A helical minibinder against a four-helix bundle protein

The starting design was a 68-residue minibinder with two helices, and it had no reliably predicted position on its target, a four-helix bundle protein (or one domain of it) from a Myxococcales bacterium.

Target: MRSSLHRLDAYAIGRQFLVELDKALVNAPRSRDVTQAKDAAASVLRNIAEANVTGGPDRARRFQIALNEASECTACLEILELRGVLSGEPLDGLYGLNDRQRATLWPLSRKR

Starting design: QEEEEEEEALEAMAEYLARKLDELRKEIRAAKKSGSSGAGELEAEYIRTYNEFDEVLNRGFDLWEAQQ

In silico complex, binder last:
Amino acid sequence: MRSSLHRLDAYAIGRQFLVELDKALVNAPRSRDVTQAKDAAASVLRNIAEANVTGGPDRARRFQIALNEASECTACLEILELRGVLSGEPLDGLYGLNDRQRATLWPLSRKR
Amino acid sequence: QEEEEEEEALEAMAEYLARKLDELRKEIRAAKKSGSSGAGELEAEYIRTYNEFDEVLNRGFDLWEAQQ
């Protein structure tokens, strides 16, 4: 049951993060920073999905790649905050989801 | 055995710090809405907590990088 992609806590958090990010950016002007944030969020999901079907030592390595992309999401949020694109409770929620995702991915990246 | 205990401790610390960061964000927002003079102290605590969180995660990354 926990081997299913949809039952992975990290994947569920990543889906919620992308949904909430799209909501928070629904009226944002198009920009390279907005595109990069959405791309990083999607990349986390793609790397989790790849890790989920990967066996052996490469599985942990792929989860580490997903963790790296989640750390990029933190930087993307900070850039959008500094530029005034995101603020307030929606931004706080995104940081919270991202922190939970990083904390959830970390143990997966340690398993061999 | 000691490696396993250290990793379990780092995992628990990462979970604890993620939750603490979330609570601090809520407290900071509440303090700013109410005009409380405590917002600055809460923000300093947030920065310290965030640095601790990064340090915990960086130990995992450093070990992974050394294996490459």
């Amino acid at each position: 049951m926990r081997s299913s992609l949809h039952r992975l806590d990290a994947y569920a958090i990543g889906r919620q993060f992308l949904v909430e990010l799209d909501k928070a950016l629904v009226n944002a002007p198009r920009s390279r920073d907005v595109t990069q944030a959405k791309d990083a969020a999607a990349s986390v999901l793609r790397n989790i999905a790849e890790a989920n079907v990967t066996g052996g030592p490469d599985r942990a390595r792929r989860f580490q790649i997903a963790l790296n992309e989640a750390s990029e999401c933190t930087a993307c949020l900070e850039i959008l905050e500094l530029r005034g694109v995101l603020s307030g409770e929606p931004l706080d929620g995104l940081y919270g989801l991202n922190d939970r995702q990083r904390a959830t991915l970390w143990p997966l990246s340690r398993k061999r | 055995q000691e490696e396993e205990e250290e990793e379990e401790a780092l995992e628990a610390m990462a979970e604890y710090l993620a939750r603490k960061l979330d609570e601090l964000r809520k407290e900071i927002r509440a303090a700013k809405k109410s005009g409380s003079s405590g917002a600055g102290e809460l923000e300093a605590e947030y920065i310290r907590t965030y640095n601790e969180f990064d340090e915990v995660l960086n130990r995992g990354f450093d070990l992974w990088e050394a294996q490459q």

All structures and binding effects here come from computation, not experiment. Each design was made by editing the incumbent, the best binder up to that point, and was compared with it.

1. With Glu8Asp and Glu15Ala, both in the binder's first helix, the design seemed in the prediction to bind more strongly than the start, and became the incumbent. It now had a defined placement, with Ala15 grazing the target's Ala103 and Asp8 making no lasting contact. A methyl group may suit that small nonpolar neighbour better than a carboxylate, though the edits were not separated.

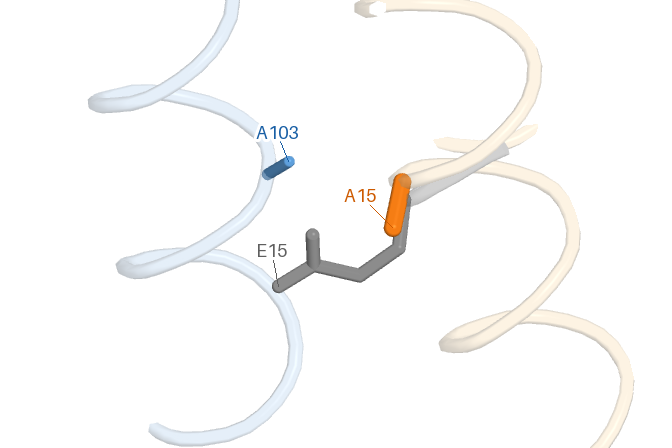
Glu15Ala beside the target's Ala103, with the old side chain gray, the new one orange and the target's residues blue. These views use one predicted model apiece and draw its polar contacts as dashes; the text goes by what most predictions agree on, which may be fewer bonds.

2. Leu10Ile with Phe53Arg gave what was probably a much worse binder, with no dependable placement. Leu10 had rested on the target's Trp106, and Phe53, in the second helix, against its Asp99, Arg102 and Ala103. Trading that ring for a positive charge beside Arg102 could have been costly, as could the altered branching at position 10.

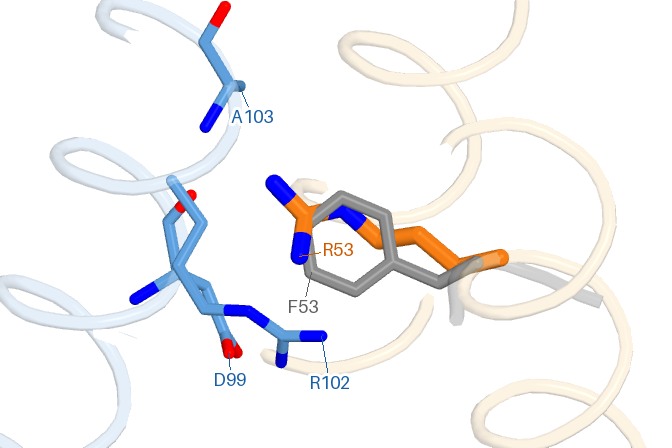
Phe53Arg overlaid on the earlier pose, with the target's Asp99, Arg102 and Ala103.

3. With Asp54Asn and Trp64Asn, both in the second helix, predicted binding improved, and the pair was kept. Asp54's salt bridge to the target's Arg102 became a hydrogen bond from Asn54, so a charge was apparently dispensable there. Binder position 64 had no stable contact before or after, and the contacts leave the gain unexplained.

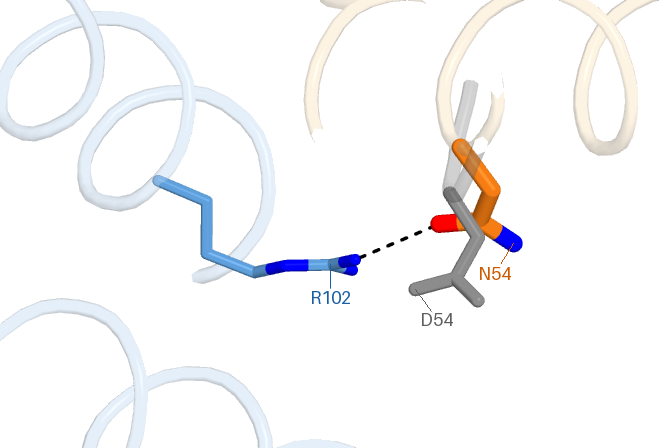
Asp54Asn next to the target's Arg102.

4. For Glu7Lys with Gln68Ser, expected binding was far weaker than the incumbent's, and the pose became uncertain. Glu7 had lain against the target's Arg110 and formed a salt bridge with it, while the binder's terminal Gln68 had no regular partner. The charge reversal may have hurt in this setting, but it was not tried alone.

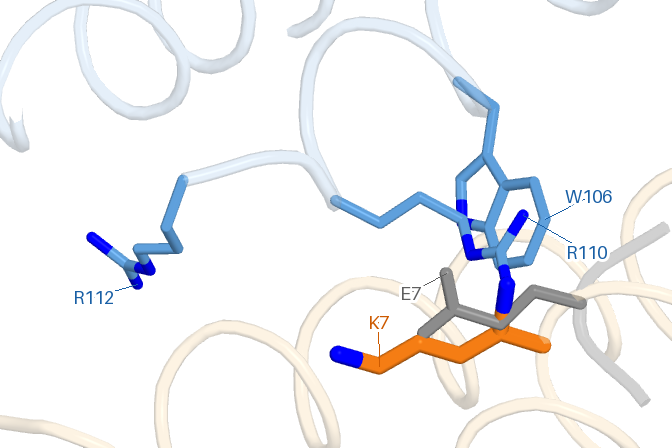
Glu7Lys with the target's Trp106, Arg110 and Arg112.

5. Glu7Lys with Gln67Ser was also judged far worse in predicted binding, again without a settled pose. Gln67, at the end of the second helix, had not engaged the target. Suspicion fell on the shared edit, since nothing evidently replaced the salt bridge to the target's Arg110 in either design.

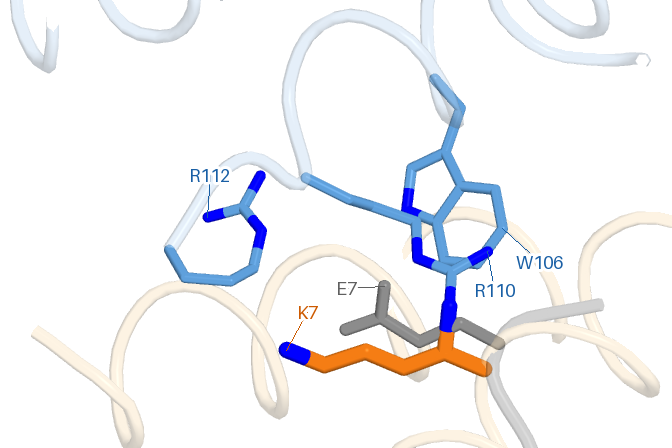
Glu7Lys near Trp106, Arg110 and Arg112 of the target.

6. According to the model, Ala14Ser with Phe61Gln probably lowered affinity. Ala14 had sat against the target's Ala103, which the more polar serine only brushed. Gln61, unlike Phe61, made glancing contact with the target's Gln64, Asn68 and Trp106. The binder's Glu7 gained packing on Trp106, while its Val56 lost a backbone hydrogen bond to that residue. Looser packing at position 14 is one plausible cause.

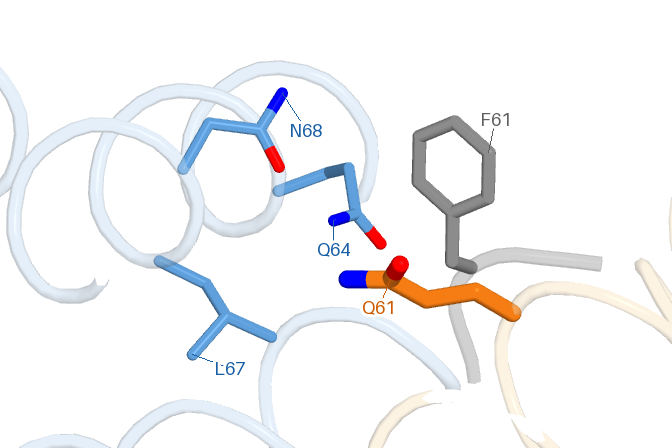
Phe61Gln with the target's Gln64, Leu67 and Asn68.

7. The design carrying Glu7Tyr, Leu10Arg, Ala18Lys and Phe53Met appeared in the prediction to bind far less strongly, and could not be placed reliably. All the replaced residues had touched the target: Glu7 at Arg110, Leu10 at Trp106, Ala18 at Asp99, and Phe53 at Asp99, Arg102 and Ala103. With so much disturbed, no single edit can be blamed.

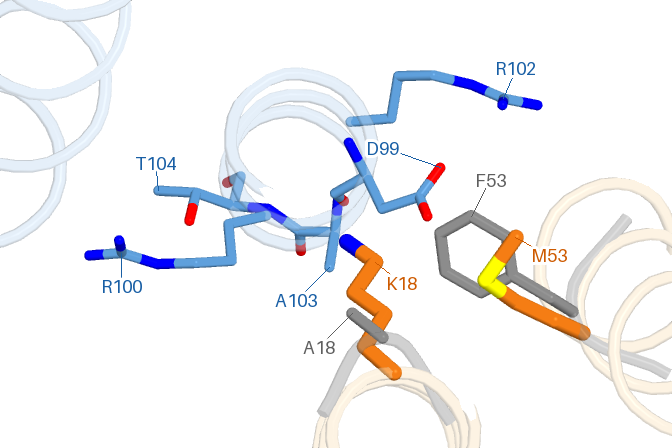
Ala18Lys and Phe53Met overlaid on the earlier pose, with the target's Asp99, Arg100, Arg102, Ala103 and Thr104.

8. Glu2Ala, Glu7Met, Ala14Ser and Ser34Ala together made what was probably a much worse binder, lacking a defined pose. Glu2 and Ser34 had been outside the interface. The likelier causes were the loss of Glu7's salt bridge to the target's Arg110 and the added hydroxyl facing its Ala103.

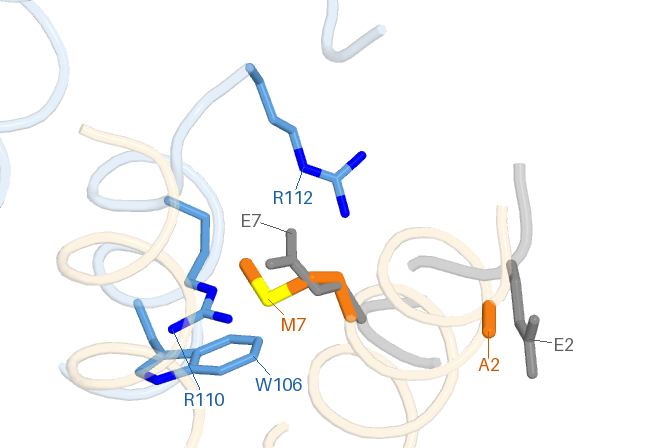
Glu7Met and Glu2Ala overlaid on the earlier pose, with the target's Trp106, Arg110 and Arg112.

9. With Glu4Asn and Arg25Gln, predicted binding suffered badly and the placement was lost. Glu4 had no stable contact, but Arg25, midway along the first helix, had lain across the target's Asp92 and Tyr95 and formed a salt bridge with its Asp99. Shorter, neutral glutamine presumably served this acidic stretch poorly.

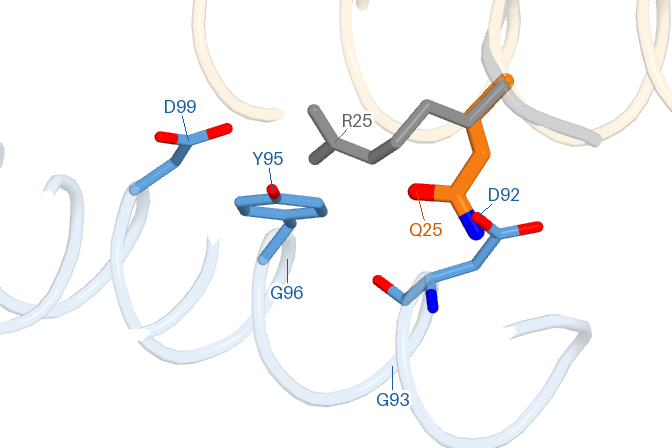
Arg25Gln overlaid on the earlier pose, with the target's Asp92, Gly93, Tyr95, Gly96 and Asp99.

10. For Asp22Met with Arg59Leu, expected binding fell far below the incumbent's, with no trustworthy pose. Asp22 had only skimmed the target's Asp92 and Gly96, and Arg59 its Trp106 and Arg110. Both edits made the interface rim more hydrophobic, but such light contacts do not account for so large a loss.

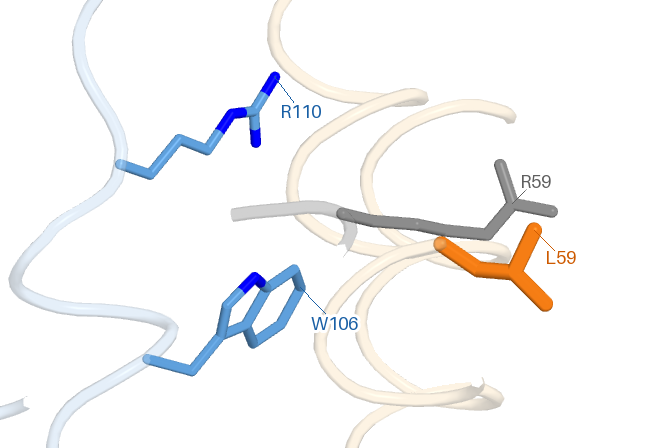
Arg59Leu near the target's Trp106 and Arg110.

11. Glu11Asp with Leu63Asn was judged worse in predicted binding. Glu11 had packed against the target's Trp106 and Pro107. The shorter aspartate kept Pro107 and formed salt bridges with the target's Arg110 and Lys111, but left Trp106, which the binder's Val56 now met. Binder position 63 stayed out of contact. New ion pairs were thus no guarantee of a predicted gain.

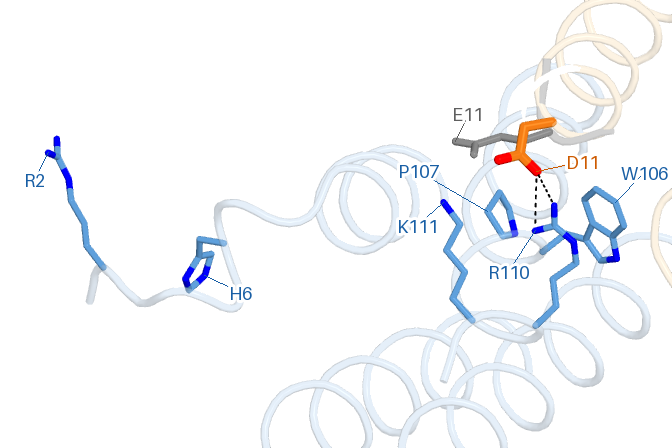
Glu11Asp among the target's Arg2, His6, Trp106, Pro107, Arg110 and Lys111.

12. In the model, Leu10Asp with Gly60Ser probably reduced affinity. Asp10 still lay on the target's Trp106, and Ser60 pressed against Trp106 and Arg110, which Gly60 had hardly reached. Contact was not lost, so its character may have mattered, since a carboxylate is a poorer cover than leucine for an indole ring.

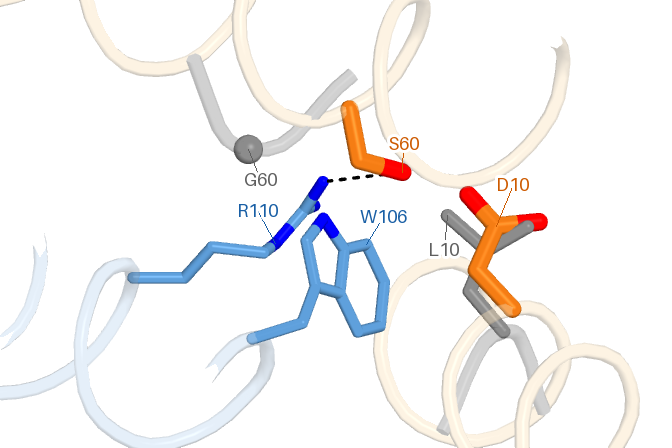
Gly60Ser and Leu10Asp with the target's Trp106 and Arg110.

13. The Glu11Phe and Arg29Leu design seemed, computationally, to bind far less strongly, and had no clear placement. Arg29 had packed against the target's Gly88 and Glu89, hydrogen-bonded to the Gly88 backbone and formed a salt bridge with Asp92. Leucine can supply neither polar interaction. Phe11 also put a bulky ring where glutamate had fitted against the target's Trp106 and Pro107.

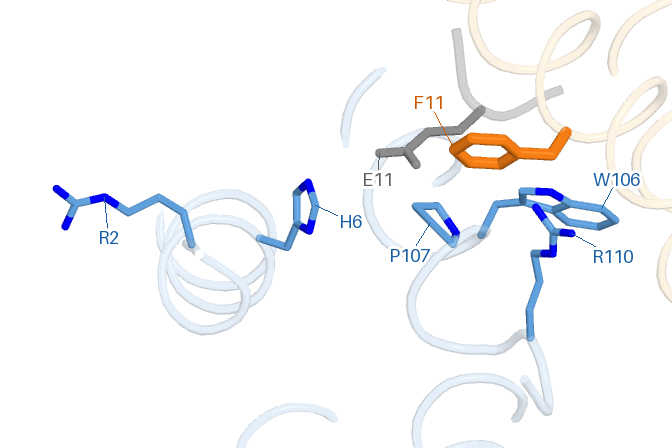
Glu11Phe with the target's Arg2, His6, Trp106, Pro107 and Arg110.

14. Asp8Leu, Glu11Ile, Ala18Arg and Gln67Pro gave what was probably a much worse binder, its position unresolved. Only Glu11 and Ala18 had been in steady contact, at the target's Trp106 and Pro107 and at its Asp99, respectively. Arginine might seem a natural partner for Asp99, but may not have fitted in alanine's space, and proline could have frayed the second helix's end.

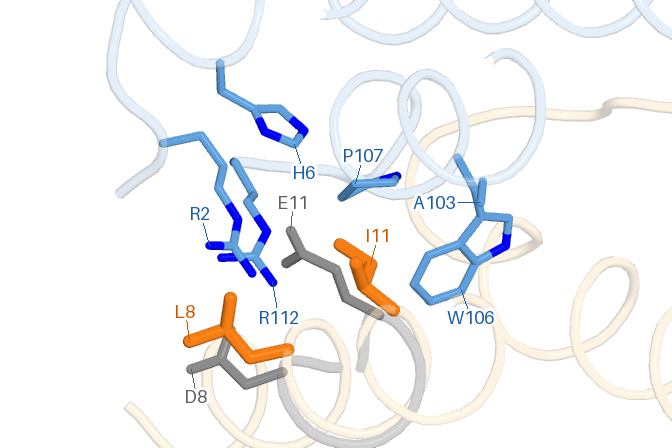
Glu11Ile and Asp8Leu overlaid on the earlier pose, with the target's Arg2, His6, Ala103, Trp106, Pro107 and Arg112.

15. With Met13Leu and Gln68Ser, predicted binding improved, and this became the incumbent. Neither binder position, one in the first helix and one at the chain's end, held a target contact before or after, so the interface offers no explanation. Gln68Ser, also present in design 4, was evidently tolerable here.

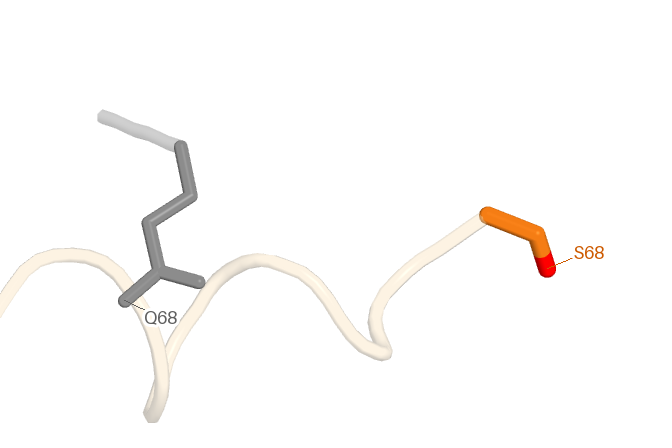
Gln68Ser with the old binder overlaid on the new pose, and no target residue near enough to draw.

16. For Tyr50Lys, expected binding was stronger than the incumbent's, and the edit was carried forward. Tyr50, in the second helix, had only grazed the target's Thr74, Glu78 and Arg102, whereas Lys50 formed a salt bridge with Glu78. This edit stood alone, so the gain was its own, most likely because a flexible cation suited that carboxylate better than a loosely placed ring.

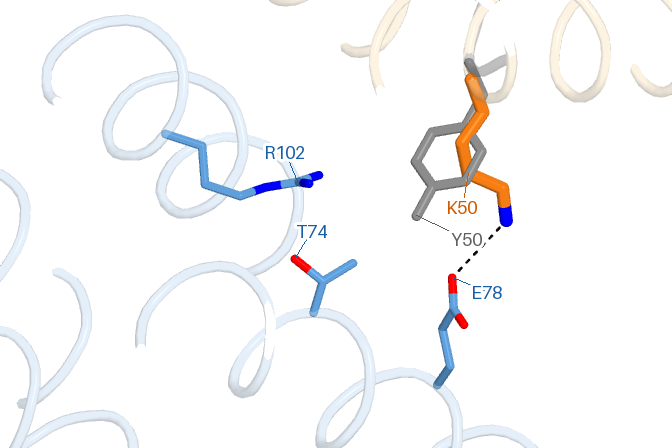
Tyr50Lys with the target's Thr74, Glu78 and Arg102.

17. Ala18Leu with Leu21Glu was judged far worse in predicted binding, and no firm pose remained. Ala18 had packed on the target's Asp99, with Leu21 just reaching it. Glu21 may have been repelled by that aspartate. Lysine, arginine and now leucine at position 18 had all accompanied large losses, suggesting little room there, although none was tried alone.

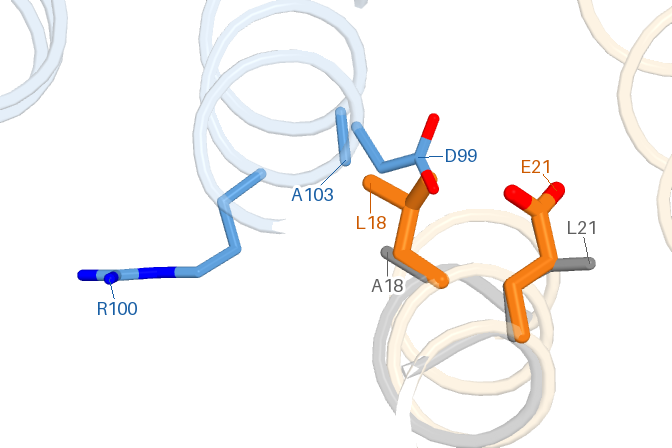
Ala18Leu and Leu21Glu overlaid on the earlier pose, with the target's Asp99, Arg100 and Ala103.

18. By the model's account, Glu3Ile, Glu7Lys, Phe61Gln and Ala66Met together probably raised affinity, and they were kept. Lys7 gave up the salt bridge to the target's Arg110, but packed on Trp106 and Arg110 and hydrogen-bonded to the Lys111 backbone. The binder's Glu4 and Asp8 took over the pairing with Arg110, Glu4 adding a backbone hydrogen bond. Gln61 hydrogen-bonded to the target's Asn68, while Ile3 and Met66 stayed out of contact. Trp106 lost its packing with the binder's Leu10 and its backbone hydrogen bond with Leu57. Glu7Lys and Phe61Gln had both appeared in losing designs, so their value apparently depended on context, perhaps on neighbouring acids taking up Arg110.

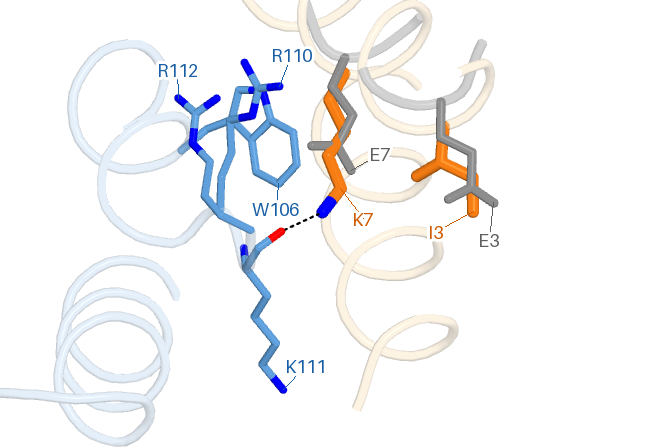
Glu7Lys and Glu3Ile with the target's Trp106, Arg110, Lys111 and Arg112.

Design 18 was the best overall, with a confidently modelled interface and far better predicted binding than the start. It combined the edits of designs 1, 3, 15, 16 and 18.

Final design: QEIEEEKDALEALAAYLARKLDELRKEIRAAKKSGSSGAGELEAEYIRTKNEFNEVLNRGQDLNEMQS

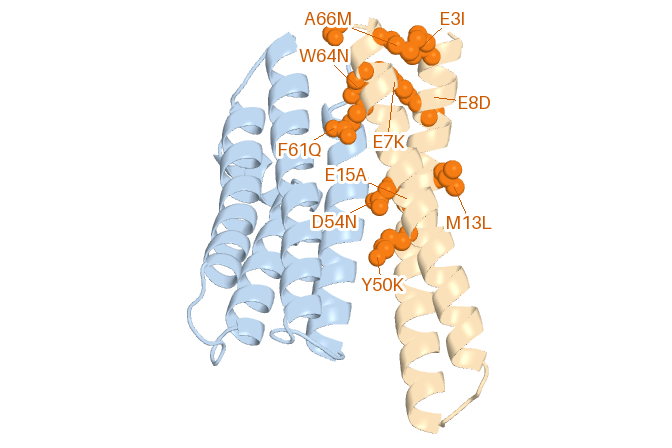
The final complex, with the target pale blue, the binder pale orange and the side chains that differ from the start as orange spheres.

The predictions favor a binder whose first helix follows the target's changing charge. At the basic end, they favor acids at binder positions 4, 8 and 11 around the target's Arg110, with Glu11 also resting on Pro107 and, in that company, Lys7 against Trp106. In the middle, alanines at 14 and 18 fit against the target's Ala103 and Asp99. At the acidic end, arginines at 25 and 29 pair with its Asp99 and Asp92.

On the second helix, the predictions favor Lys50 for the target's Glu78, with hydrophobic Phe53 and Leu57 covering the stretch from Asp99 to Trp106. Neutral amides supply hydrogen bonds: Asn54 to the target's Arg102, Gln61 to its Asn68, and Asn64, which in the final model also packed on Trp106 and Lys111, to the backbone of Ser109 and Lys111.

The predictions weigh against enlarging the alanines, replacing Leu10, Glu11, Phe53 or the paired arginines, and leaving the target's Arg110 without an acidic partner. These cautions are inferences from edits made in combination, since only Tyr50Lys was tried by itself.